# Reshaping a nanobody against a bacterial DUF1858 domain

The surface covered by this nanobody lay on a bacterial DUF1858 domain-containing protein, where helices and their adjoining loops presented charged side chains, hydrophobic ones and exposed backbone. Every structure and every effect on binding described here came from computation, with nothing measured.

Target sequence: MKLPITGDTLIEDVVRAYPKSVSVFLEFGIRAIVCGDVIWGTIKDEAERVGADLEKLLEALNKLTEERQIPTI

Starting nanobody: QVQLQESGGGLVQPGGSLTLSCAASGYTFSDYAHGWFRQAPGKENEGVAAISPGGKYTTYADSVKGRFTISRDNAKDTVYLRMNSLKPEDTAIYYCASLRGFTRKASAAYYWGQGTQVTVSS

Co-folded model of the target and the binder:
Amino acid sequence: MKLPITGDTLIEDVVRAYPKSVSVFLEFGIRAIVCGDVIWGTIKDEAERVGADLEKLLEALNKLTEERQIPTI
Amino acid sequence: QVQLQESGGGLVQPGGSLTLSCAASGYTFSDYAHGWFRQAPGKENEGVAAISPGGKYTTYADSVKGRFTISRDNAKDTVYLRMNSLKPEDTAIYYCASLRGFTRKASAAYYWGQGTQVTVSS
Repeated sequence: MKLPITGDTLIEDVVRAYPKSVSVFLEFGIRAIVCGDVIWGTIKDEAERVGADLEKLLEALNKLTEERQIPTI
Repeated sequence: QVQLQESGGGLVQPGGSLTLSCAASGYTFSDYAHGWFRQAPGKENEGVAAISPGGKYTTYADSVKGRFTISRDNAKDTVYLRMNSLKPEDTAIYYCASLRGFTRKASAAYYWGQGTQVTVSS
């Protein structure tokens, strides 16, 4: 998956690469998994649909990419 | 029945402090982001602060950064705004709102409270 995560990045790609992103999306009002499937679409389109702050969402998601560089036990 | 009830407003001197509370009922409070908005006479509604459903993320208007703190207690279905170093420019009616998504934009509001007056006299 190409970094950094942008508004054009697919939600499915983020969820597959960074499973903790599901809880980040939820904190922004986006239910990334519905009926066992990851929703279609870009981060930008979903942020617009729910009225979430896209810049803050992208900041939070990109912090996940920093946290996964050092594995713990 | 959905209800948002603000309290804690009043008259305060410049440099003073107030804490606003917003008690929510009639919906699952912990599922929603919440925000504080203010409207001064002759001015547009301004999104002052917002907090995400779990409380992990907050955002503030530039005009209040460092002076105001939003918080929430999901066990009490209540959102707070602690206001320090108050200025006459902070005089407004302050409104609590539930939000569809984490943002300071009023267009994302589901439900509004009735407002509480904050007056900072010079």

Residues are numbered sequentially along each chain, without an antibody numbering scheme. At the start, the binder's CDR2 loop gathered around target Glu27, while CDR3 lay along the target loop from Val50 to Asp53. Each candidate was built on the current lead and compared with it.

## CDR2 at Glu27, and nearby CDR1

The first candidate, with leucine in place of binder Gly54, was predicted to bind better. Glycine had offered only a backbone hydrogen bond to target Glu27. Leucine kept that bond and also rested against the glutamate, whose nonpolar stem can accept a hydrophobic neighbour. This became the current lead.

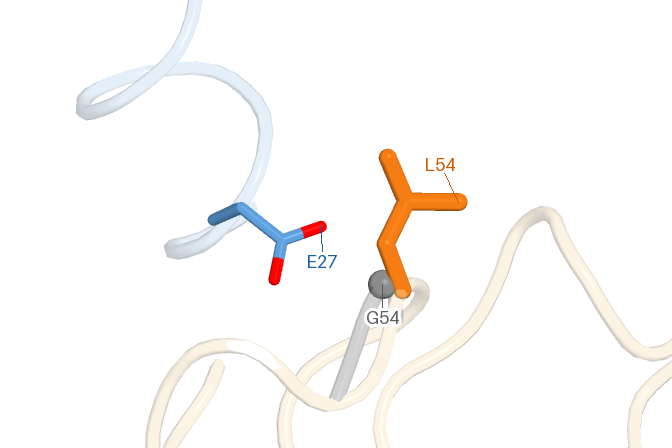
Leucine in place of Gly54 beside target Glu27, with the old side chain gray, the new one orange and target residues blue. Only one of the repeated predictions is pictured each time, with dashes for its possible hydrogen bonds; the description keeps to bonds found in a majority of the models.

Glutamine in place of His34, in CDR1, left predicted binding about the same. Neither residue made lasting contact with the target, and the mutation was not kept.

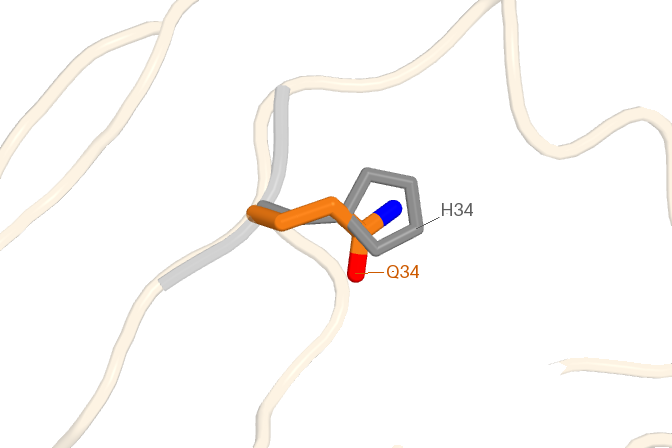
Glutamine in place of His34, with no target residue near enough to draw.

## CDR3 along the Val50 loop

With valine in place of binder Thr103, the modelled interface deteriorated sharply. Threonine had lain against target Gly51 and Ala52, but the candidate could not be placed reliably on the target. Valine has nearly the same shape without the hydroxyl, which suggested that polarity mattered here, although no hydrogen bond from threonine was seen.

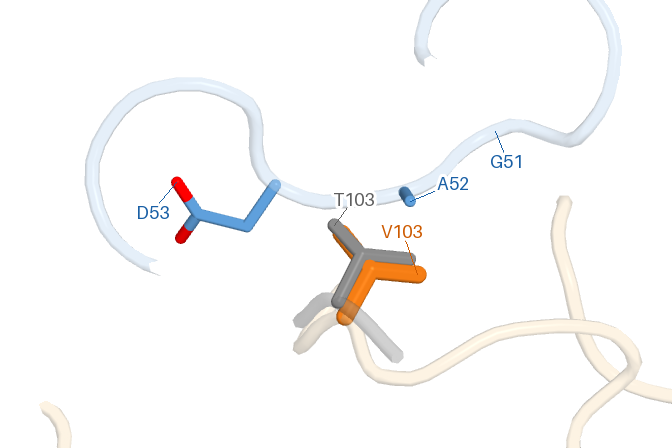
Valine in place of Thr103, with target Gly51, Ala52 and Asp53.

Aspartate in place of binder Gly101 was predicted to impair binding severely. The glycine's backbone had hydrogen-bonded to that of target Val50, and the mutation left no dependable binding mode. Such a close approach of main chains probably left little room for a side chain.

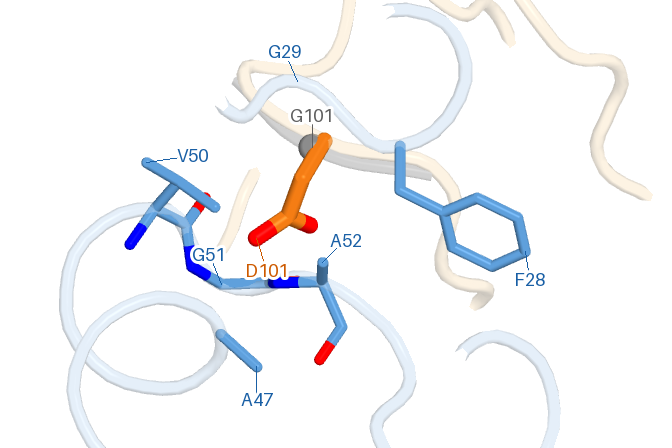
Aspartate in place of Gly101, laid onto the earlier pose, with target Phe28, Val50, Gly51 and Ala52.

## Around Phe28 and the target's Lys56 helix

A candidate with isoleucine in place of binder Tyr57 underperformed by a wide margin in silico. The tyrosine had spanned target Glu27, Phe28 and Ala60, and without it the placement was uncertain. A shorter, branched side chain presumably could not cover the same area as the flat ring.

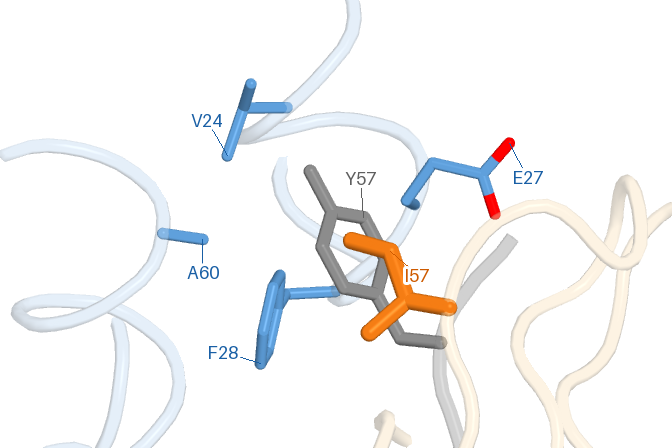
Isoleucine in place of Tyr57, with target Val24, Glu27, Phe28 and Ala60.

The next candidate combined aspartate in place of Ser52, isoleucine in place of Thr59 and lysine in place of Gly101, and was predicted to bind far more weakly. No convincing complex emerged. Binder Ser52 had hydrogen-bonded to target Glu27, which aspartate would tend to repel, and lysine may have crowded the approach to target Val50. Neither effect could be separated from the change at Thr59.

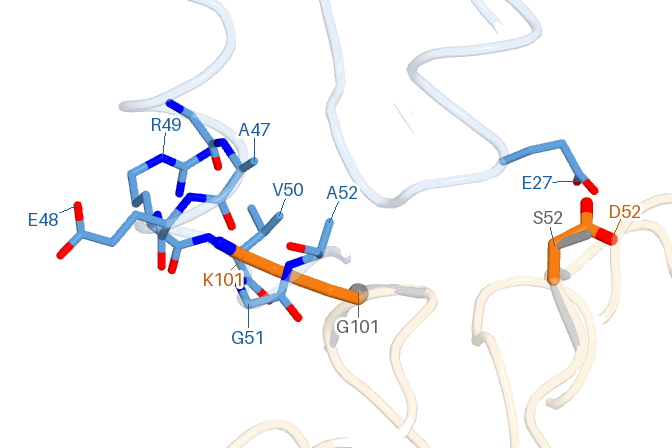
Lysine in place of Gly101 and aspartate in place of Ser52, laid onto the earlier pose, with target Glu27 and Val50 among their neighbours.

Lysine in place of binder Thr59, alone, was predicted to bind much worse. Threonine had only grazed target Lys56, yet the candidate found no settled position. A long, positively charged side chain facing another lysine was a plausible cause.

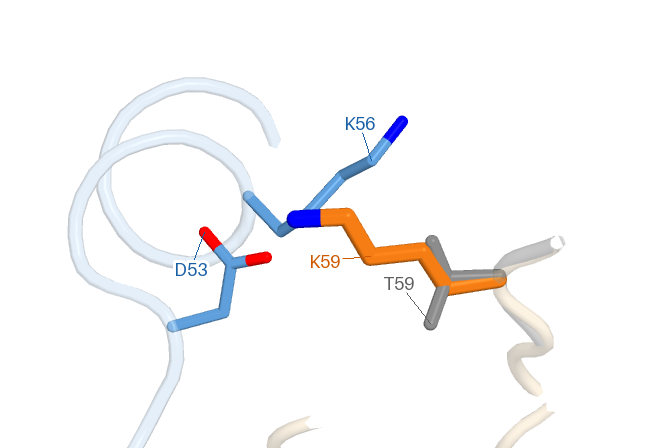
Lysine in place of Thr59, laid onto the earlier pose, with target Asp53 and Lys56.

## CDR2 and CDR3 across the site

Lysine in place of Leu54, together with glutamine in place of Thr103, was predicted to bind more weakly. The lysine retained leucine's contacts with target Glu27 but formed no salt bridge. Glutamine still touched target Gly51 and Ala52, reached Asp53 and hydrogen-bonded to the Gly51 backbone. These added contacts did not explain the decline, and the lead stayed unchanged.

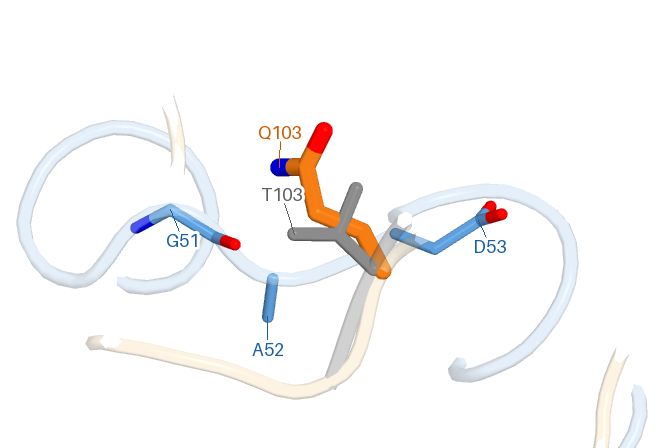
Glutamine in place of Thr103, with target Gly51, Ala52 and Asp53.

Histidine in place of Tyr57, aspartate in place of Thr59 and histidine in place of Phe102 made the modelled interface deteriorate greatly. The pose became unreliable. Binder Phe102 had joined Tyr57 against target Phe28, while making backbone hydrogen bonds with target Phe28 and Asp53. Smaller, more polar rings may have suited this hydrophobic patch poorly, though the effect of each mutation remained unknown.

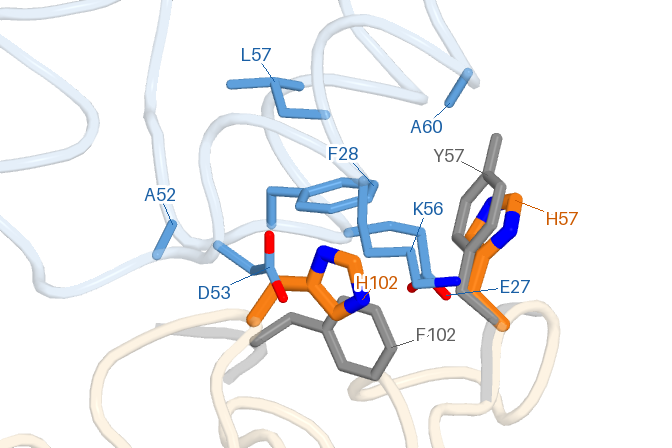
Histidines in place of Phe102 and Tyr57, laid onto the earlier pose, with target Phe28, Asp53 and Ala60 among the residues drawn.

Another candidate carried glycine in place of Ser52, arginine in place of Thr59 and leucine in place of Phe102, and was predicted to bind far worse. It had no trustworthy pose. It removed the hydroxyl that met target Glu27 and a ring that met Phe28, while putting positive charge near target Lys56. Any of these could have contributed.

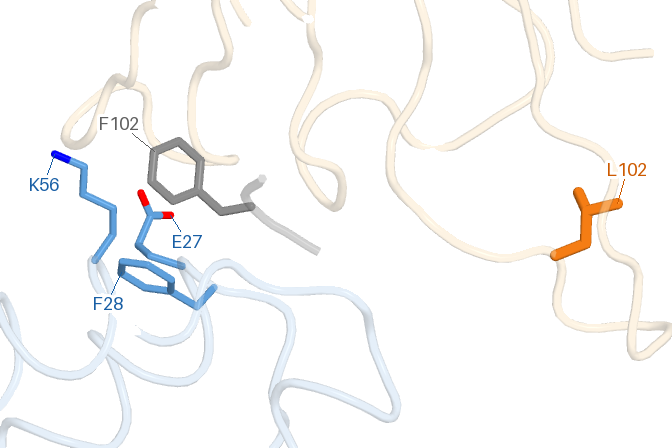
Leucine in place of Phe102, laid onto the earlier pose, with target Glu27, Phe28 and Lys56.

Glutamine in place of Leu54, leucine in place of Tyr57 and glycine in place of Thr59 together underperformed heavily in silico. The binder's position was again unresolved. Losing the ring over target Phe28 echoed the isoleucine result, but the accompanying changes beside target Glu27 and Lys56 prevented a firm attribution.

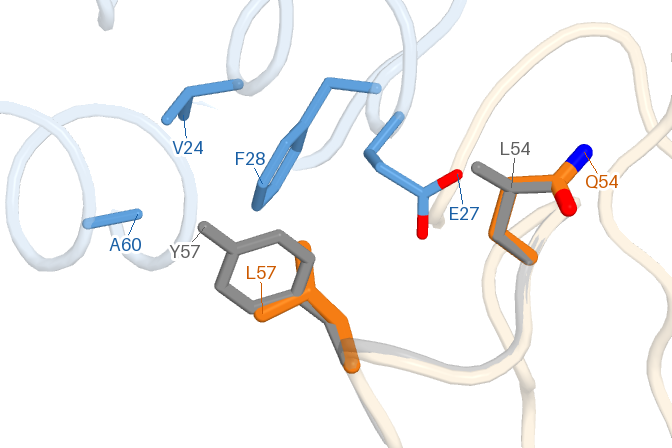
Leucine in place of Tyr57 and glutamine in place of Leu54, laid onto the earlier pose, with target Val24, Glu27, Phe28 and Ala60.

With arginine in place of Gly55 and tyrosines in place of Gly101 and Phe102, the nanobody was predicted to bind much more weakly. No clear binding mode remained. Binder Gly55 had only skimmed target Glu27, whereas Gly101 and Phe102 had paired with the target's backbone. Bulk at position 101 was a likely contributor, given the aspartate result there.

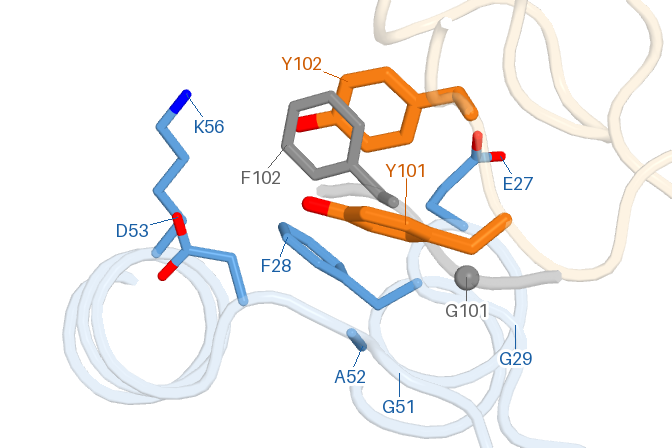
Tyrosines in place of Gly101 and Phe102, with target Phe28, Gly51 and Asp53 among the surrounding residues.

## The margins of the Glu27 site

Serine in place of Pro53, with proline in place of Ala106, performed about as well as the current lead in silico. Binder Pro53 had leaned on target Glu27, and serine formed a hydrogen bond between their backbones instead. However, binder Lys56 lost its backbone hydrogen bond to Glu27, perhaps cancelling the gain. Position 106 stayed clear of the target, and neither mutation was retained.

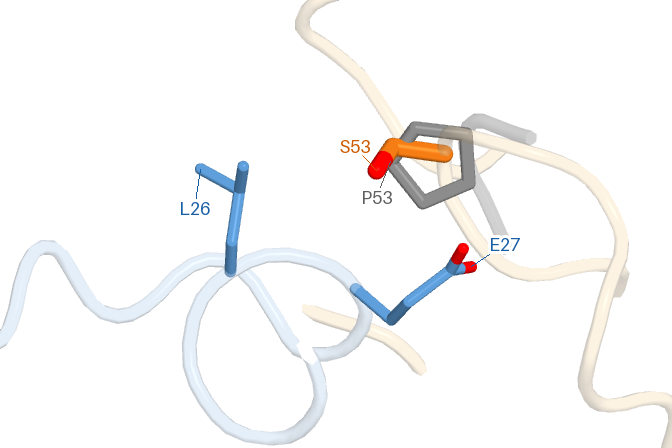
Serine in place of Pro53, with target Leu26 and Glu27.

Tyrosine in place of binder Thr59 was predicted to impair binding greatly. The slight contact with target Lys56 gave way to an uncertain pose. Since tyrosine is uncharged, size as well as charge probably mattered here.

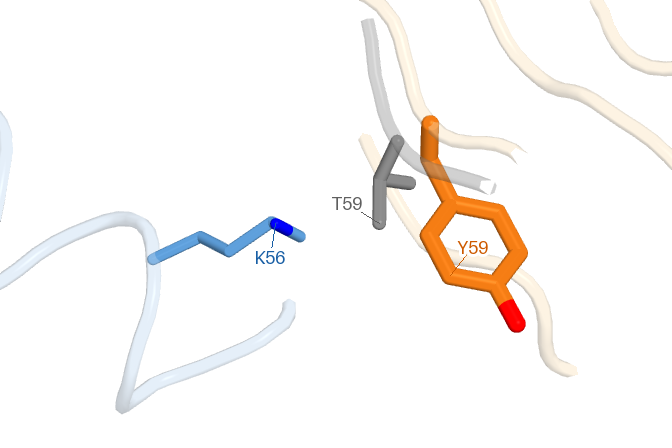
Tyrosine in place of Thr59, with target Lys56.

Leucine in place of binder Pro53 improved the modelled interface. Where proline had touched only target Glu27, leucine also reached Leu26 and Gly29, and its backbone hydrogen-bonded to Glu27. Binder Gly55 gained a backbone hydrogen bond to that glutamate too, and binder Asp31 formed a salt bridge with target Arg31. Replacing proline frees a backbone NH, but serine had also done that, so leucine's wider hydrophobic reach probably helped. This candidate became the current lead.

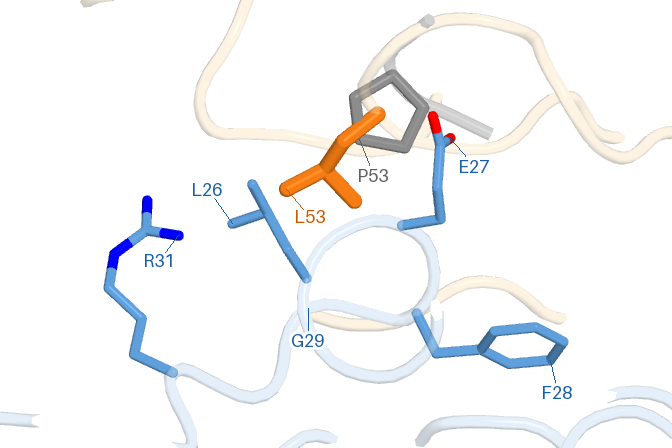
Leucine in place of Pro53, with target Leu26, Glu27, Phe28, Gly29 and Arg31.

## The rim of the interface and the CDR2 turn

Threonine in place of binder Ala108 made little difference to predicted binding. Both residues sat against target Gly51, and binder Arg100 now lay near the similarly charged target Arg49. Alanine was kept.

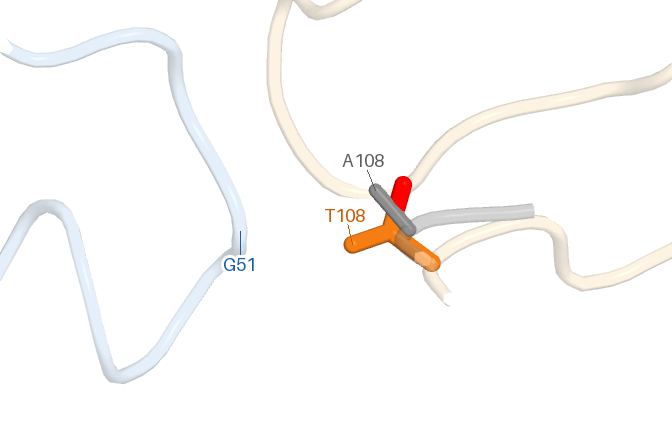
Threonine in place of Ala108, with target Gly51.

Restoring glycine in place of binder Leu54 left the modelled interface about as good as before. The backbone hydrogen bond to target Glu27 survived, while the side-chain packing disappeared and binder Leu53 lost touch with target Leu26. Leu54 stayed in the lead, although it seemed to matter less once Leu53 was present.

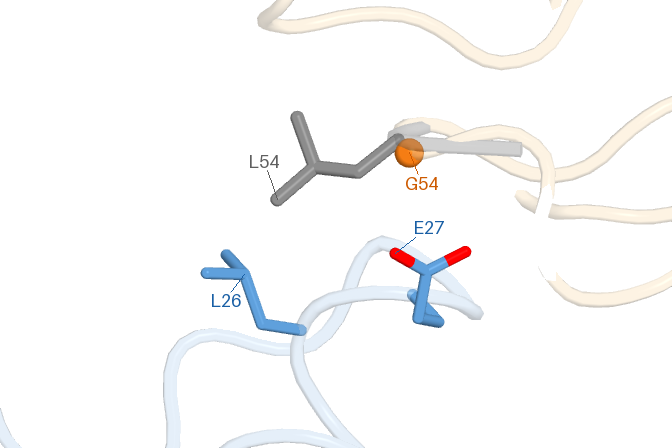
Glycine in place of Leu54, with target Leu26 and Glu27.

A candidate with serine in place of binder Lys56, aspartate in place of Thr59 and leucine in place of Arg104 was predicted to bind more tightly. The lysine had by then merely packed against target Glu27, and serine added a hydrogen bond. Binder Asp59 lay against target Lys56 and formed a salt bridge with it, despite the like-charged target Asp53 nearby. Position 104 had no steady contact before or after. The new polar pairings plausibly helped, though none was isolated, and all three mutations entered the lead. Asp59's earlier setback may therefore have come from the accompanying histidines.

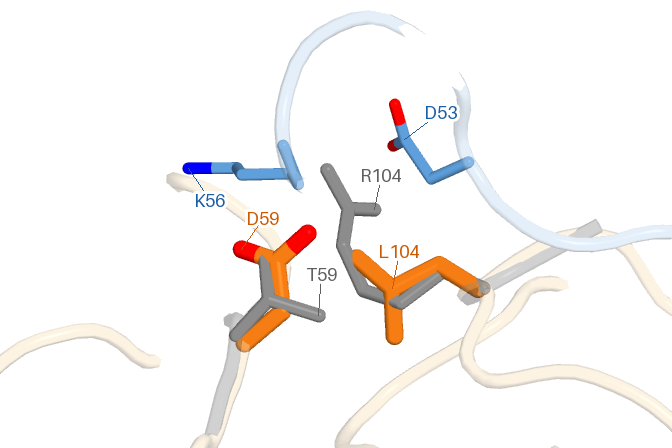
Aspartate in place of Thr59 and leucine in place of Arg104, with target Asp53 and Lys56.

Serine in place of Gly55, with aspartate in place of Tyr110, outperformed the current lead in silico. Binder Ser55 kept the backbone hydrogen bond to target Glu27, position 110 remained out of contact, and binder Arg100 settled against target Val50. The contacts did not reveal which mutation helped, and both were carried forward.

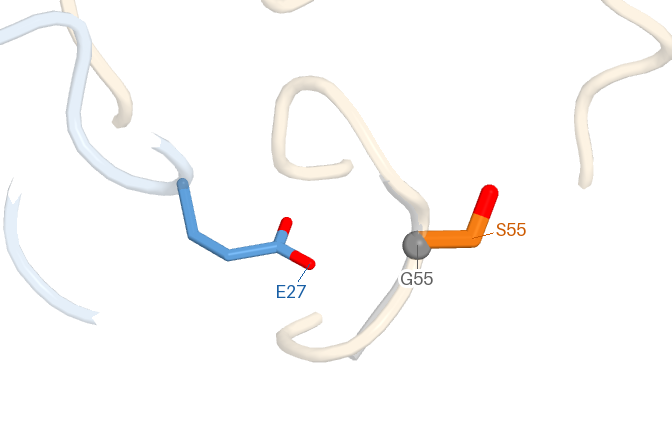
Serine in place of Gly55, with target Glu27.

## The assembled interface

That last candidate was the best overall, with a confidently modelled interface, and was predicted to bind far better than the starting nanobody. Its mutations were Leu53, Leu54, Ser55, Ser56, Asp59, Leu104 and Asp110.

Final nanobody: QVQLQESGGGLVQPGGSLTLSCAASGYTFSDYAHGWFRQAPGKENEGVAAISLLSSYTDYADSVKGRFTISRDNAKDTVYLRMNSLKPEDTAIYYCASLRGFTLKASAADYWGQGTQVTVSS

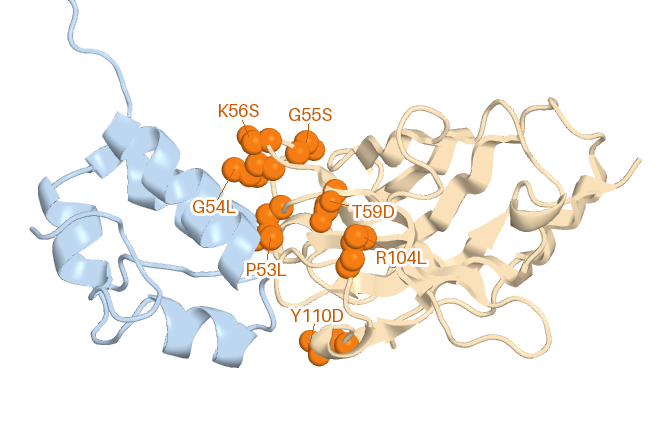
The final complex, with the target pale blue, the binder pale orange and side chains that differ from the start as orange spheres.

## What this surface asks of a binder

The predictions favored a CDR2 that surrounded target Glu27 with backbone hydrogen bonds and small hydroxyl side chains at binder positions 52 and 56. Leucine at 53 extended the contact toward target Leu26, while leucine at 54 became dispensable. Target Phe28 was best covered by the binder's Tyr57 and Phe102, although only Tyr57 was tested alone. Along the target's Val50 loop, the models preferred glycine at binder position 101 and threonine at 103. At the edges, binder aspartates at 31 and 59 complemented target Arg31 and Lys56.

The predictions argued against adding a side chain at 101, replacing the ring at 57 with an aliphatic group, removing the hydroxyl at 103, or putting a bulky or positively charged residue at 59.